# Nanobody design against a PPOX class F420-dependent oxidoreductase

The starting design is a 113-residue nanobody that meets its target, a PPOX class F420-dependent oxidoreductase, with all three CDR loops and part of its framework.

Target: MASDQFDPHALLAGSRIGVLATIKSDGLPQLSPVTPFYDQDKSIIYVSMTHGRAKTANLRRDPRAALEVTSSDGRSWATAEGSVTLTGPGTDPNSPEVEALVDYYRGAAGEHPDWQEYRAVMVSDRRVLMALKIERVYGEKLG

Starting design: QVQLQESGGGLVQPGGSLRLSCAASGTEVIPRESGWYRQAPGKERELVASIDLDGITDYAESVEGRFTISRDNVKNTLYLQMNSLKPEDTAMYYCRDFEFPSWGQGTQVTVSS

The predicted pose of the binder on its target:
């Protein structure tokens, strides 16, 4: 019975697609597809995003967020809720802000074939790293 | 990982049109922030058009009004419609995923009379 129990943390860690919910100024949620990287040891989900977009503005105003993942067969889902910190955008390819994006990429995708070019792009594209510190996880397997 | 392949380039006369395509393939493909870059001989790559997750577009001043970026989320394909082409648009054109950037072989656009 316990060995058959669904683990929403495992689904979060194994999912490469999620939906991020942020809070708009009028209180309605804004939903966006994202590529999460769940560092389960730190209880943090990382997402890379562009500075100045609606969801980064929402998070600077109200750091509460949720991220949902659904299994590829649609029969399992998990949600992580928590508080967000944002890092960046960096103005220097060797800054701590860009280094955090390098670490995110390495965790999510592995080694980049040209780290110097990657770093320059993170600056020019004004990339921001979201770190969702997980406060609550729940989910369900259906059927 | 997502893989991108550019196509649709060619030789065209000034004032002509081309439509570039960027097909996305691989596991777990979703809409992503992405764009088109170009690189003329002896010059650095420059961003010419971008589209974000919500479909908001942005263009380089040199192409605004002439180029249109679009995305077909069902086919996982990014497009660049290029109208009123000029010789200065001659370049290798690349598409790129802003989240996981890498450069492919690109597709050559040549505008000459």
């Amino acid at each position: 019975m316990a060995s058959d129990q669904f683990d929403p943390h495992a689904l979060l860690a194994g999912s490469r697609i999620g939906v991020l919910a942020t809070i708009k100024s009028d209180g309605l949620p804004q939903l966006s597809p994202v590529t999460p990287f769940y560092d389960q040891d730190k209880s943090i989900i990382y997402v890379s995003m562009t500075h100045g977009r609606a969801k980064t503005a929402n998070l600077r105003r109200d750091p509460r967020a949720a991220l949902e993942v659904t299994s590829s067969d649609g029969r399992s889902w998990a949600t992580a809720e928590g508080s967000v910190t944002l890092t960046g955008p960096g103005t220097d390819p060797n800054s701590p802000e860009v280094e955090a994006l390098v670490d995110y990429y390495r965790g999510a995708a592995g080694e980049h074939p040209d780290w110097q070019e990657y770093r320059a792009v993170m600056v020019s594209d004004r990339r921001v790293l979201m770190a969702l510190k997980i406060e609550r996880v729940y989910g369900e397997k259906l059927g | 990982q997502v893989q991108l392949q550019e196509s649709g380039g060619g030789l065209v006369q000034p004032g002509g049109s081309l439509r570039l395509s960027c097909a996305a393939s691989g596991t777990e493909v979703i809409p992503r922030e992405s764009g088109w870059y170009r690189q003329a001989p002896g010059k650095e790559r420059e961003l010419v058009a971008s589209i974000d997750l919500d479909g908001i577009t942005d263009y380089a001043e040199s192409v605004e009004g002439r180029f249109t970026i679009s995305r077909d989320n069902v086919k996982n394909t990014l497009y660049l419609q290029m109208n009123s082409l000029k010789p200065e648009d001659t370049a290798m054109y690349y598409c790129r995923d802003f989240e996981f950037p890498s450069w492919g072989q690109g597709t050559q656009v040549t505008v000459s009379s």

Numbering is sequential along each chain. The binder's F100 and P101 rest against largely nonpolar target helices, while its E28, E33 and D52 pair with target arginines. Nothing is measured in a lab: structures and outcomes alike come from computational prediction.

Each step applies swaps to the reference, the best binder so far.

## Step 1

E28->L replaces a CDR1 glutamate paired with target R16, and D54->A shortens a CDR2 residue grazing target Q30 and S32. Predicted binding is weaker. The variant cannot be placed reliably; losing the salt bridge may contribute.

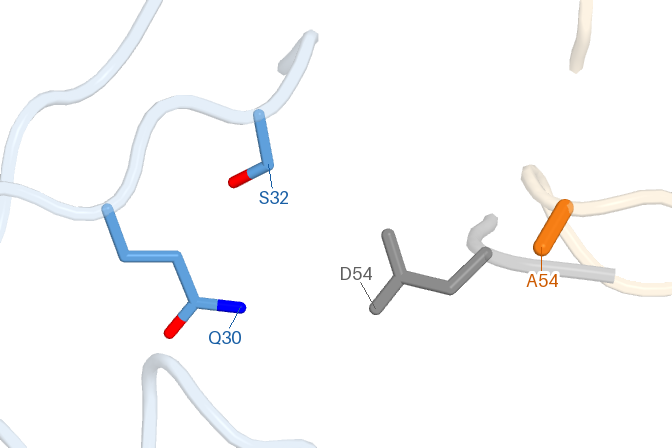
D54->A near target Q30 and S32, with the old side chain gray, the new one orange and target residues blue. Only one of the repeated predictions is pictured each time, with dashes for its possible hydrogen bonds; the discussion ignores those that don't recur across predictions.

## Step 2

I30->P changes a residue touching target I17, and F100->Y adds a hydroxyl to the ring lying against target Y105, A108 and A109. The design ranks lower. Its pose is uncertain, but proline could distort CDR1, or the hydroxyl could fit poorly.

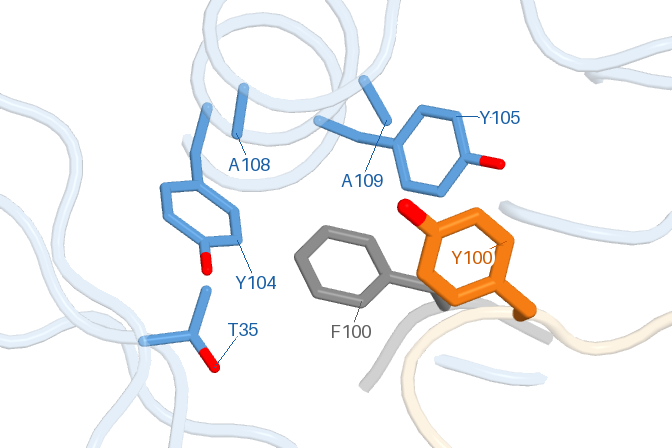
F100->Y beside target Y104, Y105, A108 and A109.

## Step 3

P31->M alters a residue without a steady partner, while E99->L removes a CDR3 acid skimming target T35, S48, Y104, Y105 and R127. The pair is predicted to weaken binding. No dependable pose emerges, and such faint contacts explain little.

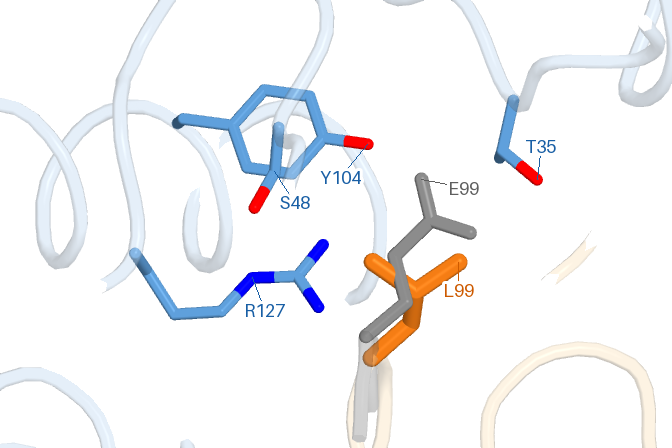
E99->L among target T35, S48, Y104 and R127.

## Step 4

D54->I, at the fringe of target Q30 and S32, accompanies F100->N, which removes the ring from target Y105, A108 and A109. These swaps are predicted to impair binding. Placement is unreliable, though asparagine probably covers that nonpolar patch poorly.

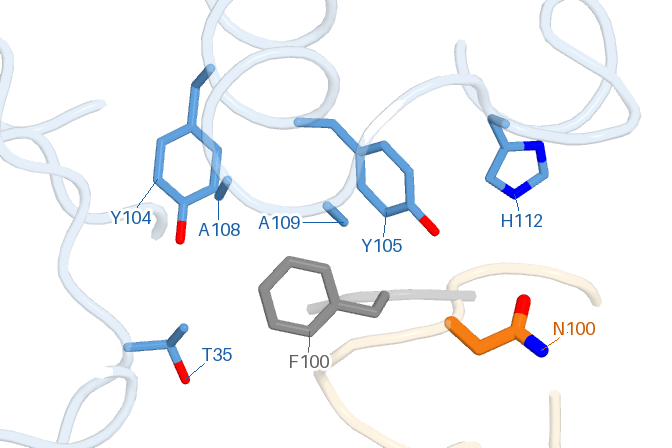
F100->N near target Y105, A108, A109 and H112.

## Step 5

D52->Y and R96->W replace salt-bridge partners of target R53 and D125, and E99->S shortens a lightly engaged side chain. The variant ranks lower. Its geometry is unresolved, but neither aromatic residue can supply the missing charge.

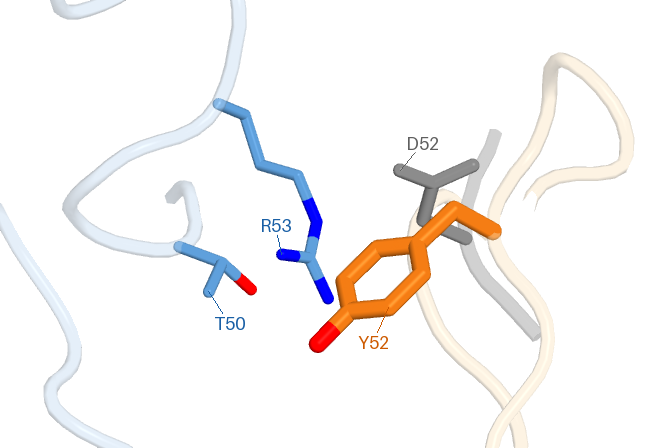
D52->Y, laid onto the earlier design's pose, near target T50 and R53.

## Step 6

D52->Y again replaces the partner of target R53, now with F98->Y at a position brushing target M122, D125 and R127. Predicted binding is weaker. There is no trustworthy pose, although the lost aspartate is a suspect shared with step 5.

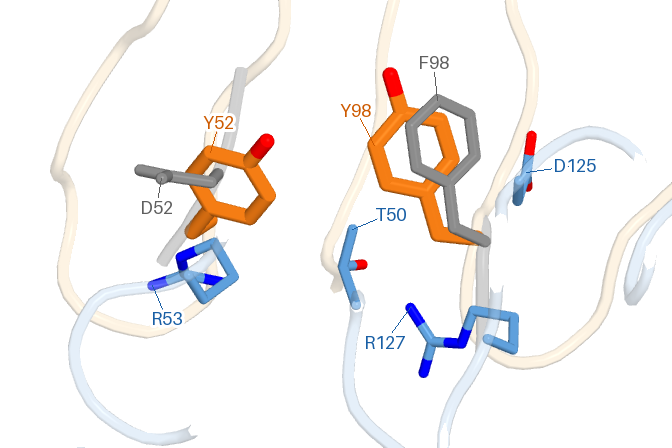
F98->Y and D52->Y with target T50, R53, D125 and R127.

## Step 7

E28->Y and R96->F remove charges facing target R16 and D125, while F98->R adds one near target D125 and R127. The combination is predicted to weaken binding, so the starting design remains the reference. With the pose uncertain, broken salt bridges and repulsion from target R127 are only possibilities.

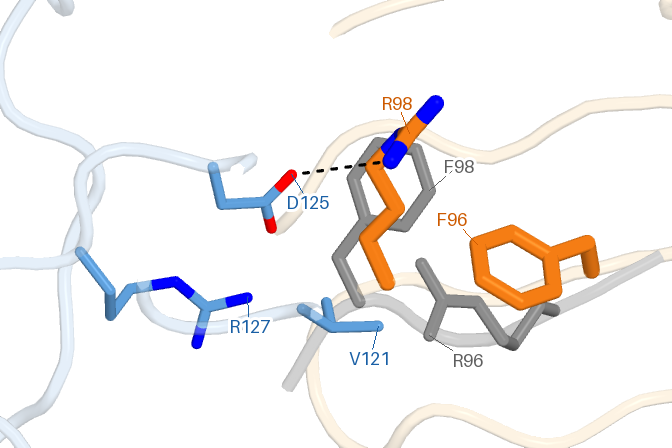
F98->R and R96->F near target V121, D125 and R127.

## Step 8

T27->Q and S34->L change CDR1 residues lacking steady contacts. P101->V replaces a proline that touches target Y118, V121 and M122 and hydrogen-bonds through its backbone to target H112. Predicted binding is stronger, and this becomes the reference.

V101 lies against target E117, Y118 and V121, F100 gains a backbone bond to target H112, and Q27 grazes target R16. Binder R45 loses its salt bridge to target E117, and binder R96 and W103 lose some packing. Valine may let CDR3 settle differently, but no swap is isolated.

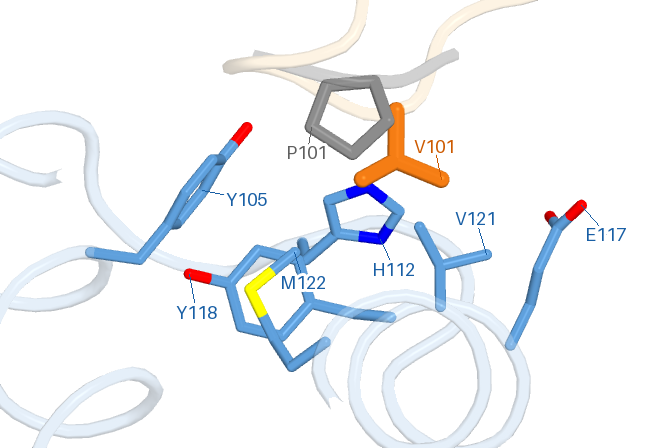
P101->V among target H112, E117, Y118, V121 and M122.

## Step 9

P31->E changes a residue now touching target I17, and F98->N replaces a ring skimming target M122 and D125. The design ranks far higher, and both swaps carry forward.

E31 keeps the contact with target I17, adding a salt bridge to target R16 and a backbone hydrogen bond to target T35. N98 stays peripheral, while binder L53 and E99 gain contacts with target I17 and S48. Better CDR1 anchoring is plausible, though either swap could contribute.

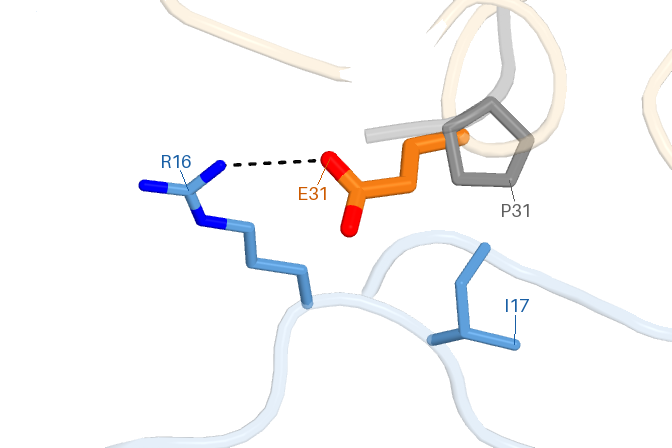
P31->E beside target R16 and I17.

## Step 10

E28->K reverses a charge that no longer has a steady partner. E99->P replaces a residue touching target S48 and R127 and hydrogen-bonding to target Y104. Together they are predicted to improve binding, giving a new reference.

K28 remains unengaged and P99 leans on target R127. Binder Q1 and F100 gain contacts with target A109 and Y104, while L53 leaves target I17. Proline may stiffen CDR3 usefully, although its share is unknown.

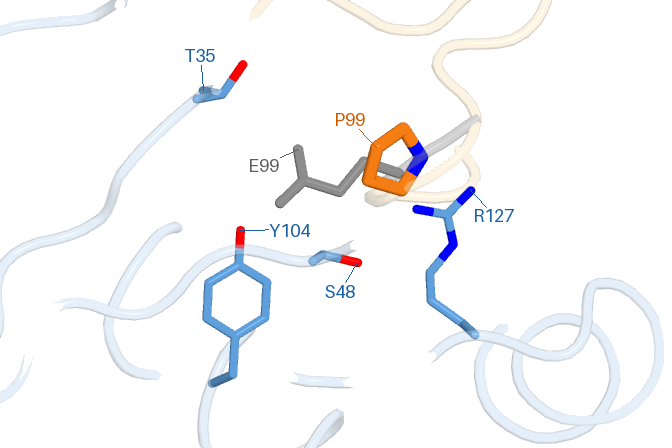
E99->P near target T35, S48, Y104 and R127.

## Step 11

G26->R changes a glycine whose backbone bonds to target R16. F100->D removes the ring from target Y104, Y105 and A109, and V101->I enlarges the residue against target E117, Y118 and V121. Predicted binding is far weaker.

D100 hydrogen-bonds to target Y105 but covers less of the patch, while I101 also reaches target M122. R26 disengages, and binder E31 loses contacts with target R16 and T35. Charge on a nonpolar surface and a loosened CDR1 are both likely costs.

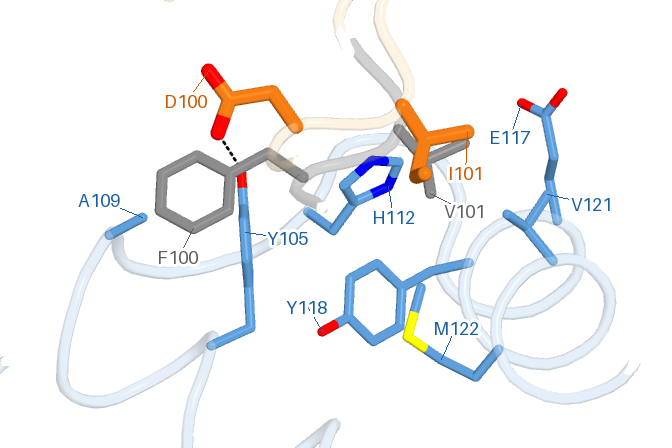
V101->I and F100->D with target Y105, A109, Y118, V121 and M122.

## Step 12

L53->N makes the residue against target P33 and V34 polar, and R96->L removes the partner of target D125. The variant ranks far lower.

N53 bonds to the backbone of target P33, and L96 touches target V121. Binder D54 gains a salt bridge to target K55, but E31 loses contacts with target R16 and T35. The gains apparently cannot offset the lost charge pair and packing.

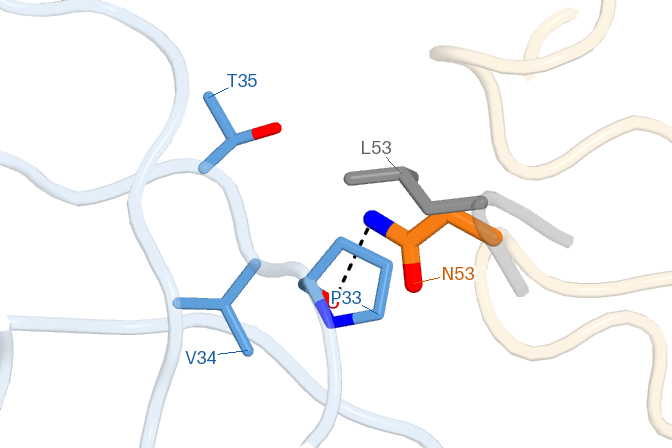
L53->N beside target P33, V34 and T35.

## Step 13

P99->A trims the residue against target R127, and V101->G deletes the side chain meeting target E117, Y118 and V121. This is predicted to impair binding severely. The binder cannot be positioned with confidence; a floppier CDR3 with less nonpolar surface may be responsible.

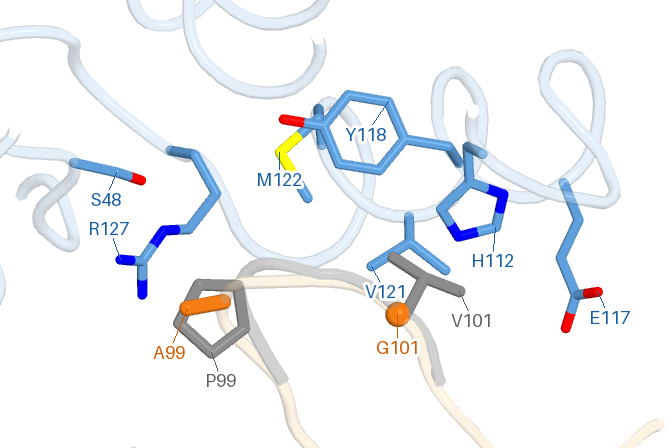
V101->G and P99->A near target E117, Y118, V121 and R127.

## Step 14

G26->L replaces the glycine bonded to target R16, while E33->S and D54->M remove acids now paired with target R127 and R53. Predicted binding is much weaker.

L26 and S33 make no lasting contact, and M54 keeps only target P33. Losing links to these arginines probably explains the drop, though their shares cannot be separated.

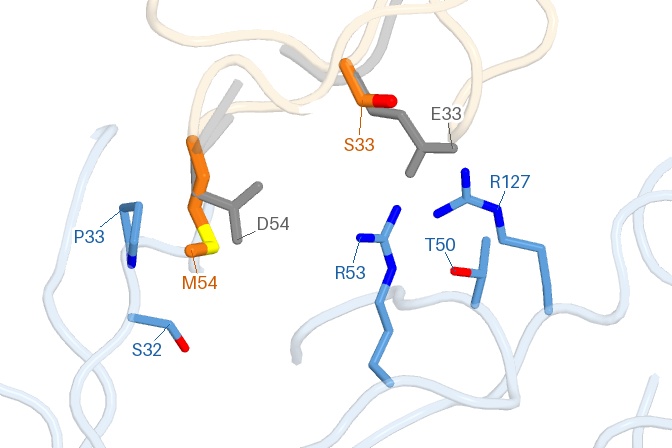
D54->M and E33->S with target P33, T50, R53 and R127.

## Step 15

L53->F enlarges the residue on target P33 and V34, I56->L reshapes one grazing target R53, and R96->K alters the partner of target D125. The design ranks far lower.

F53 additionally reaches target I17 and L56 settles against target R53, but K96 forms no salt bridge, and binder E31 loses contacts with target R16 and T35. Lysine may lack arginine's reach and geometry, or the larger ring may displace CDR1.

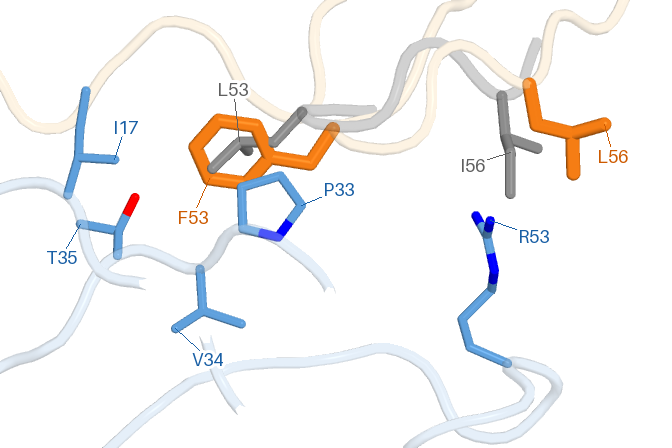
L53->F and I56->L near target I17, P33, V34 and R53.

## The final design and what the target wants

The best design is the reference from step 10, carrying T27->Q, E28->K, P31->E, S34->L, F98->N, E99->P and P101->V. Its predicted binding is far stronger than the starting design's, and its interface is modelled with confidence.

Final design: QVQLQESGGGLVQPGGSLRLSCAASGQKVIERELGWYRQAPGKERELVASIDLDGITDYAESVEGRFTISRDNVKNTLYLQMNSLKPEDTAMYYCRDNPFVSWGQGTQVTVSS

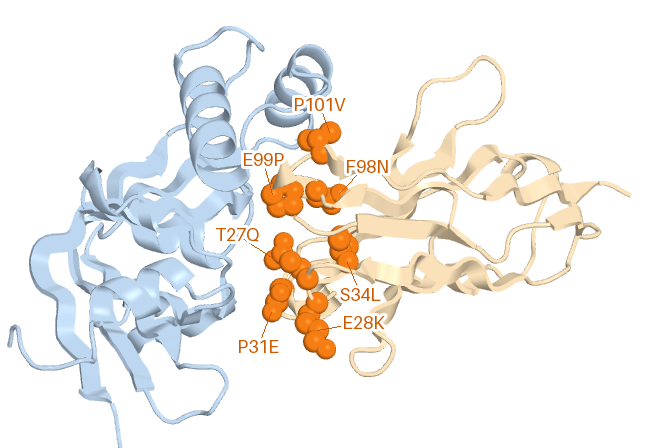
The final complex, with the target pale blue, the binder pale orange and side chains that differ from the start as orange spheres.

The predictions favor a nonpolar CDR3 tip: phenylalanine at 100 against target Y104, Y105 and A109, valine at 101 against target Y118 and V121, and proline at 99. The backbone at 100 and 101 bonds to target H112.

Around that tip, they favor acids at binder 31, 33, 52 and 54 facing target R16, R127 and R53, and arginine at 96 for target D125. Leucine at binder 53 covers target P33 and V34, and glycine at 26 offers its backbone to target R16.

They disfavor polar replacements at binder 100, a more flexible CDR3 tip, bulk at 26, and swaps that give up charge pairs, even arginine to lysine at 96. Because every step combines swaps, each single-position preference remains an inference.